Client: The target is the bacterial ribosomal silencing factor RsfS: MVLTARDKAEFFCRIADAKKVSDIVVLEVKGLTPIADYFVLGTCENALHIEAVAEEMELRAKHDLGIIVRRSGEARSNWVVLDADEVLVHLFNPDLRDYYDLETLWAAAPRSAWIEGALRAETFV

The starting minibinder is: SNMTPDELYDFAAEIYADVIDEKIKGVEALFKAGKISKAEYERRVKALEELKQEMHDFFERKKQQ

A model of the two together, with the target as the first chain:
């Protein structure tokens, strides 16, 4: 079975949801930037929460998908990016997520919210 | 965090630069392994270097607002 970039993004969303990450959003950035096909954004409560989620994502990606995830940033700095090739996962505390407002930076990207165990496409404003 | 607004933008630029630099290393590894052509290697690296500059410039402009 071939794992699509969207399947990979959903895999990380499920882990984030299970670890109680809030405001999980997926941005389809393919065609807008060469860095990835999807961004997954999620809000963690604090640095310990970021670390726990990041570690679980790294572990599960290796064991379940055979993927090595690379990390940039640090949980103690309240922002971590996990690089899974076609997918970049961004984990922030609430303050930094609001401050950087990456969703506005990537406003041209089709956006979906993770709600009740599935991605729901959102109409842009 | 006790970062100033300018330091927050510098930090964001550094995170993206780190991500992009690792992506470039990955592209080089594919080329050295014979998995992509030289032309494809050059195209991908150029796009990533341009993105790194664009992200740097974006956050610099934010500091000046």
């Amino acid at each position: 079975m071939v794992l699509t970039a969207r399947d990979k993004a959903e895999f990380f969303c499920r882990i984030a949801d299970a670890k109680k990450v809030s405001d999980i959003v997926v941005l389809e950035v393919k065609g807008l930037t060469p860095i990835a096909d999807y961004f997954v954004l999620g809000t963690c409560e604090n640095a310990l929460h970021i670390e726990a989620v990041a570690e679980e994502m790294e572990l599960r990606a290796k064991h379940d998908l055979g993927i090595i995830v690379r990390r940039s940033g640090e949980a103690r700095s309240n922002w971590v990016v996990l690089d899974a090739d076609e997918v970049l996962v961004h984990l922030f505390n609430p303050d930094l997520r609001d401050y950087y407002d990456l969703e506005t930076l990537w406003a041209a990207a089709p956006r979906s919210a993770w709600i009740e165990g599935a991605l729901r496409a959102e109409t842009f404003v | 965090s006790n970062m100033t607004p300018d330091e927050l933008y510098d930090f964001a630029a550094e995170i993206y630069a780190d991500v992009i630099d690792e992506k470039i290393k990955g592209v080089e590894a594919l080329f050295k392994a014979g998995k992509i052509s030289k032309a494809e290697y050059e195209r991908r690296v150029k796009a990533l270097e341009e993105l790194k500059q664009e992200m740097h410039d974006f956050f610099e402009r934010k500091k000046q607002q």

Consultant: The structures and binding effects described here, however plausible, are computed predictions and have not been measured.

Client: What does E22G do in the binder's first helix?

Consultant: Glu22 only grazes the target's Arg70. The calculation has no real preference between the two versions, so the starting design remains the incumbent, our best so far. Glycine grazes Arg70 too, and binder Asp18 picks up target Ser72. The glutamate seems to contribute little here.

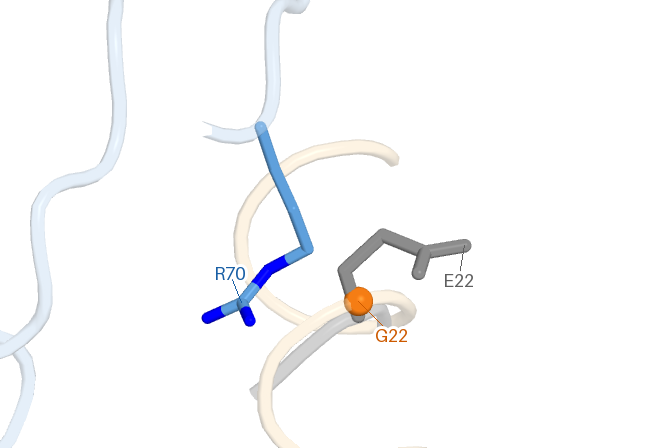
E22G beside target Arg70, with the old side chain in gray, the new in orange and target residues in blue. Throughout, dashed lines are the polar contacts of just the one model drawn; the description keeps to bonds found in a majority of the models.

Client: What about K23T, one position along?

Consultant: Lys23 forms a salt bridge with the target's Asp83, hydrogen-bonds to the backbone of its Ile35 and Asp85, and lies against Ile35. The swap is strongly disfavored by the calculation, and no reliable bound arrangement emerges. Threonine is short and uncharged, so it probably cannot replace those links.

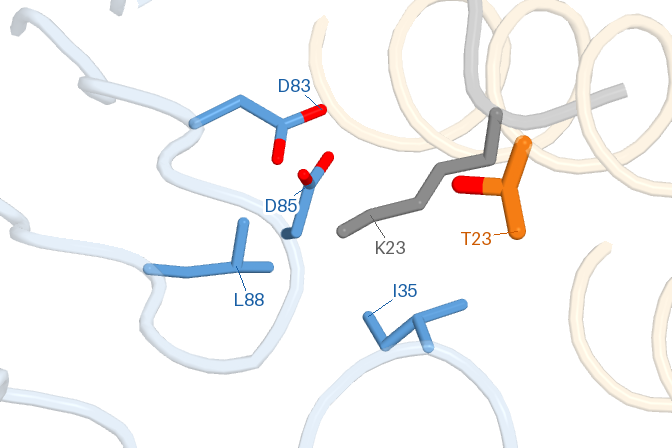
K23T with target Ile35, Asp83, Asp85 and Leu88.

Client: And K23V together with M55W, in the second helix?

Consultant: Lys23 holds the same network, while Met55 just brushes the target's Leu105 and Trp106. By the model, this variant is far less likely to bind, and it cannot be placed with confidence. Losing the lysine could explain that, though the bulky tryptophan's effect cannot be separated out.

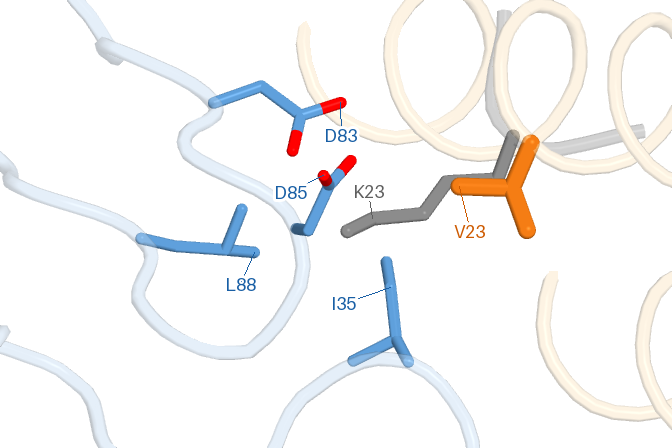
K23V with target Ile35, Asp83, Asp85 and Leu88.

Client: The next step pairs V19E with F59Y. How does it fare?

Consultant: Val19, in the first helix, rests on the target's Ile35, Val81 and Leu88. Phe59, in the second, has no lasting target contact. The calculation favors the pair, which becomes the incumbent. Glu19 hydrogen-bonds to target Ser72 but sits against the similarly charged Asp83. Tyr59 meets target Tyr100 and hydrogen-bonds to its backbone. The added hydroxyl may outweigh an awkward charge, but neither swap is tested alone.

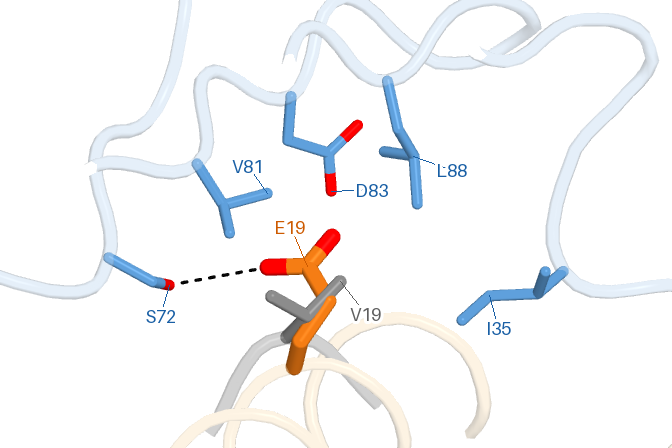
V19E among target Ile35, Ser72, Val81, Asp83 and Leu88.

Client: What happens with F58N on that design?

Consultant: Phe58, in the second helix, leans on the target's Asp101 and Leu105. Binding is less likely with asparagine, by the model, so phenylalanine stays. Asn58 hardly reaches Leu105, and binder Tyr59 loses its hydrogen bond. A small polar group is presumably a poor partner for leucine.

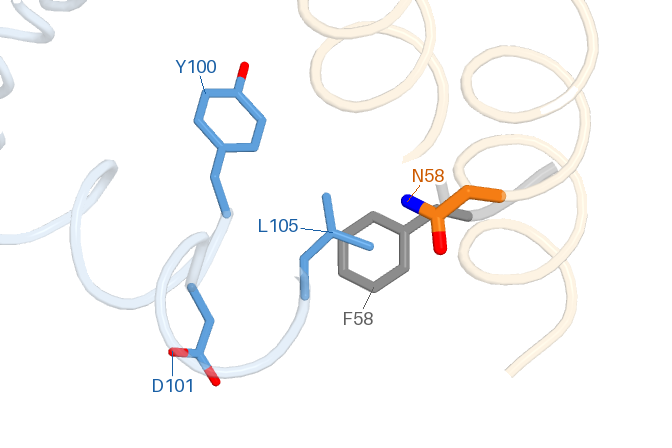
F58N near target Tyr100, Asp101 and Leu105.

Client: How about E19V with F58I?

Consultant: Glu19 has its bond to target Ser72 and its close approach to Asp83, while Phe58 covers target Asp101 and Leu105. This combination is favored by the calculation, giving an incumbent with Val19, Ile58 and Tyr59. The restored valine settles on target Val81 and Leu88, and Ile58 keeps the Leu105 contact. Binder Tyr16 switches its hydrogen bond from target His90 to Trp106. Relieving charge repulsion while keeping position 58 nonpolar is a plausible reason, though each swap's share is unknown.

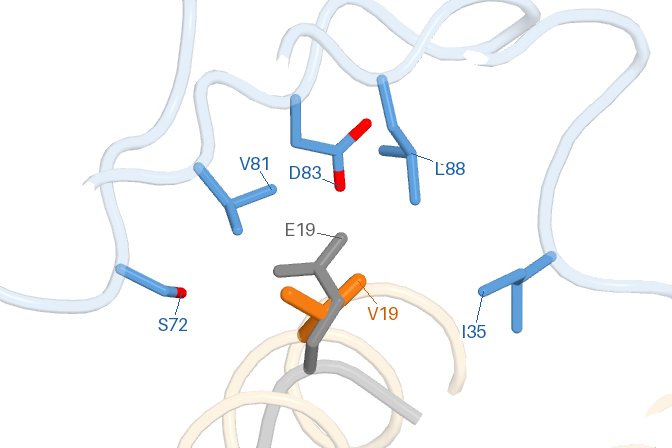
E19V among target Ile35, Ser72, Val81, Asp83 and Leu88.

Client: What comes of A12V and E22D, both in the first helix?

Consultant: Ala12 nestles against the target's Trp79 and Tyr100, and Glu22 now lies along its Arg70. The model makes this variant much less likely to bind. Val12 keeps both aromatic partners and Asp22 forms a salt bridge with Arg70, but binder Leu8 loses target Tyr99 and binder Phe11 loses Trp79. The branched valine may wedge its neighbors away, although the aspartate could also contribute.

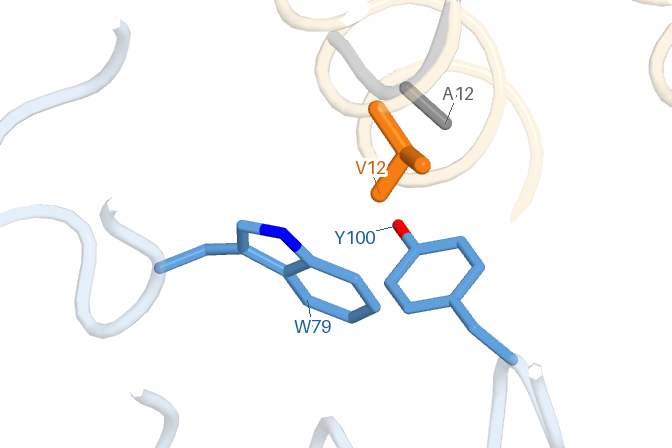
A12V with target Trp79 and Tyr100.

Client: And D18Y with L48I?

Consultant: Asp18, in the first helix, touches and hydrogen-bonds to target Ser72. Leu48, in the second, sits on target Pro34. The calculation heavily disfavors the pair and finds no dependable binding geometry, so there are no new contacts to interpret. Tyrosine may be too large, or isoleucine's branching may disturb the fit.

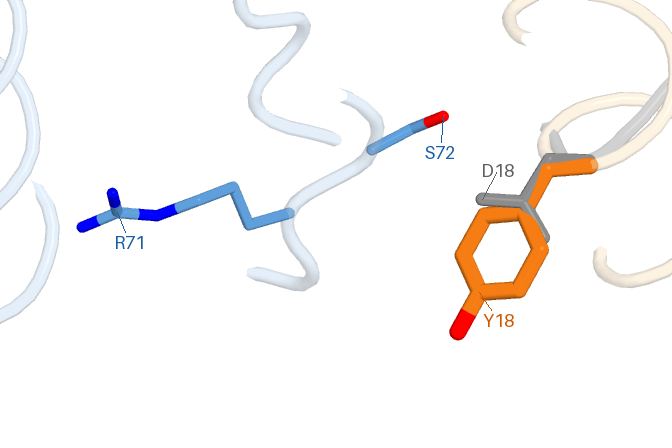
D18Y beside target Arg71 and Ser72.

Client: What do L8F and I15V do in the first helix?

Consultant: Leu8 contacts the target's Tyr99 and Tyr100, with a backbone hydrogen bond to the latter. Ile15 covers target Gly73, Trp79 and Val81. Together the swaps leave binding far less likely, by the model. Phe8 adds target Leu96 but loses the hydrogen bond, and Val15 trades Gly73 for target Ser72. Enlarging one side chain while shrinking another may shift how the helix sits.

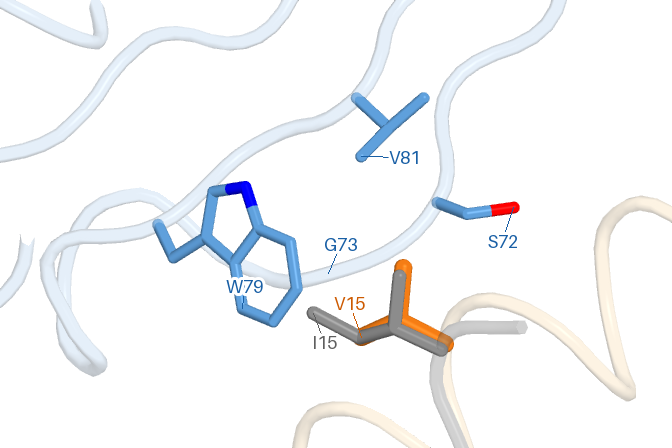
I15V with target Ser72, Gly73, Trp79 and Val81.

Client: How does F11L with E22N compare?

Consultant: Phe11, also in the first helix, spans the target's Gly73, Ser77 and Trp79, while Glu22 meets its Arg70. This step is disfavored by the calculation. Asn22 still meets Arg70, but Leu11 retains only Ser77, and binder Tyr9 slips off target Tyr99. The broad ring probably covers this patch better, though losing the charge at position 22 may matter too.

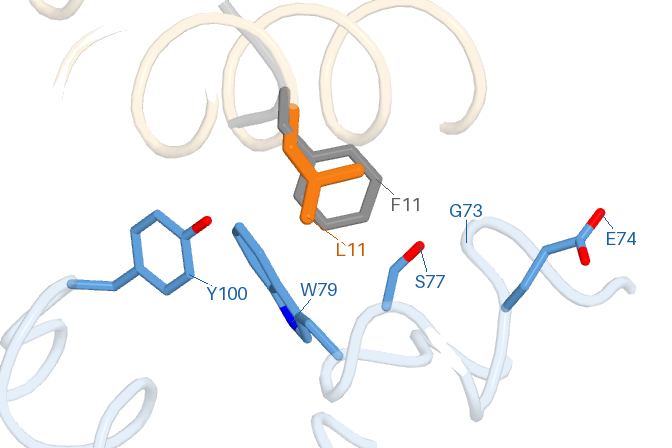
F11L with target Gly73, Glu74, Ser77, Trp79 and Tyr100.

Client: What about V19I plus K62R?

Consultant: Val19 rests on target Val81 and Leu88, and Lys62, late in the second helix, has no consistent target partner. The model rates the variant less likely to bind. Ile19 keeps the same partners, Arg62 skims target Leu105, and binder Tyr16 loses its bond to target Trp106. These small contact changes do not clearly explain the result.

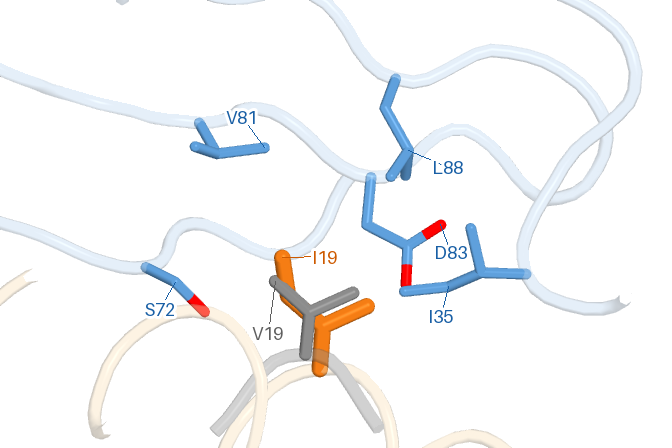
V19I among target Ile35, Ser72, Val81, Asp83 and Leu88.

Client: And M3Y, in the loop before the first helix?

Consultant: Met3 makes only glancing contact with target Ser77. The calculation disfavors tyrosine here. Tyr3 gains a hydrogen bond to Ser77, so the contacts leave the outcome unexplained. In general, a new hydrogen bond need not repay the cost of displacing water.

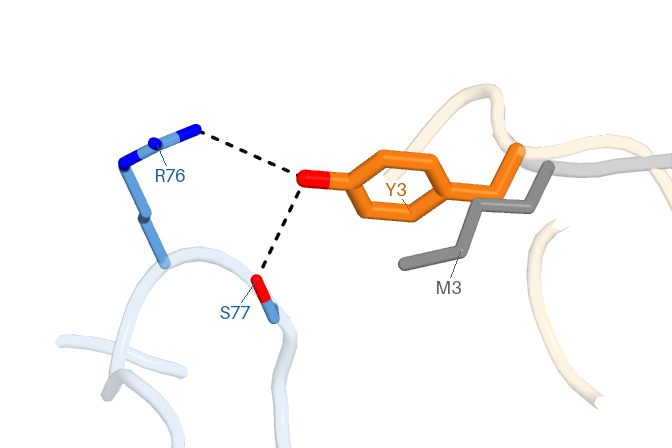
M3Y beside target Arg76 and Ser77.

Client: What does K23F do to the incumbent?

Consultant: Lys23 still links the target's Ile35, Asp83 and Asp85. With phenylalanine, the design is far less likely to bind, by the model, and no trustworthy complex appears. Alongside the threonine and valine variants, this suggests that the site needs lysine's charged, hydrogen-bonding tip, which nonpolar bulk cannot supply.

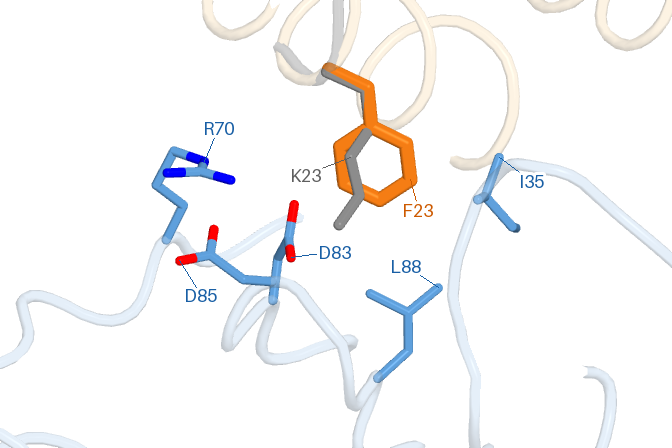
K23F, laid onto the earlier design's pose, with target Ile35, Arg70, Asp83, Asp85 and Leu88.

Client: Suppose F11L is combined with K62R?

Consultant: Phe11 lies across target Gly73, Ser77 and Trp79, and Lys62 has no steady hold on the target. The pair is disfavored by the calculation. Leu11 keeps Ser77 and Trp79 but loses Gly73. Arg62 hydrogen-bonds to the backbone of target Tyr100, while binder Leu8 stops packing against that residue. Both Leu11 variants give up Gly73, hinting that the ring matters, but neither isolates the swap.

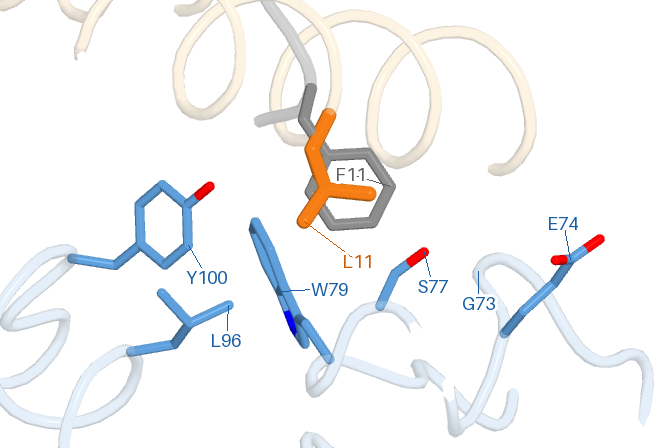
F11L with target Gly73, Glu74, Ser77, Trp79, Leu96 and Tyr100.

Client: How does L51A fare in the second helix?

Consultant: Leu51 presses on Pro34 and Ile35 in a target loop. Alanine makes binding more likely, by the model, and this variant becomes the incumbent. Ala51 keeps only Pro34, while binder Met55 now settles against target Trp106. Trimming the side chain may let the neighboring turn of helix fit more closely.

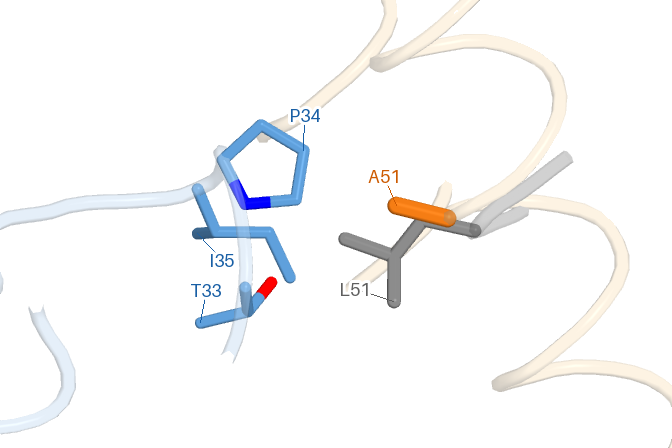
L51A beside target Thr33, Pro34 and Ile35.

Client: And E28D, in the first helix?

Consultant: Glu28 makes no sustained contact with the target. The variant is about as likely to bind, by the model, so the incumbent keeps glutamate. Asp28 finds no partner either, and keeping the same charge away from the interface probably changes little.

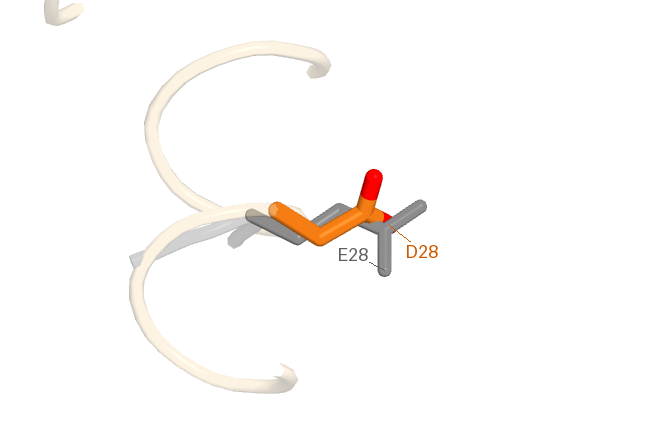
E28D, with no target residue close enough to be drawn.

Client: Which design comes out best overall?

Consultant: The one carrying L51A, F58I and F59Y, which the calculation strongly favors over the start: SNMTPDELYDFAAEIYADVIDEKIKGVEALFKAGKISKAEYERRVKALEEAKQEMHDIYERKKQQ

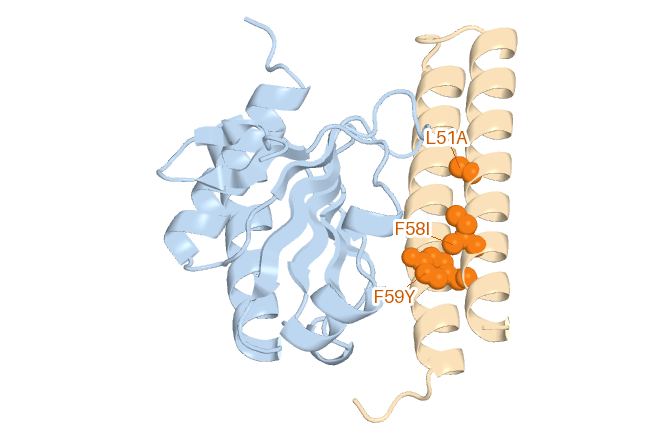
The whole final complex, with the target in pale blue, the binder in pale orange and side chains that differ from the start as orange spheres.

Client: So what does this target want from a binder?

Consultant: The predictions most clearly favor lysine at binder position 23, reaching the target's Asp83 and the backbone of its Ile35 and Asp85. Along the first helix they favor a closely fitted, largely nonpolar face. Binder Leu8 and Tyr9 meet target Tyr99, while binder Phe11, a small Ala12 and Ile15 gather around target Trp79. Binder Val19 sits on target Leu88, and binder Tyr16 and Ile20 on target Ile35. Binder Glu22 pairs with target Arg70, though glycine is tolerated there in the starting design.

On the second helix, the preferred design sets Ala47, Leu48 and a small Ala51 against target Pro34, Met55 against target Trp106, and a nonpolar Ile58 against target Leu105. Binder Tyr59 is retained, but it has no steady target contact in the final complex, so its own value is uncertain.

The predictions argue against replacing binder Lys23, or placing asparagine at 58 or tyrosine at 3. More tentatively, since the evidence comes from paired swaps, they discourage extra bulk at binder positions 8, 12, 18 and 19, and smaller side chains at 11 and 15.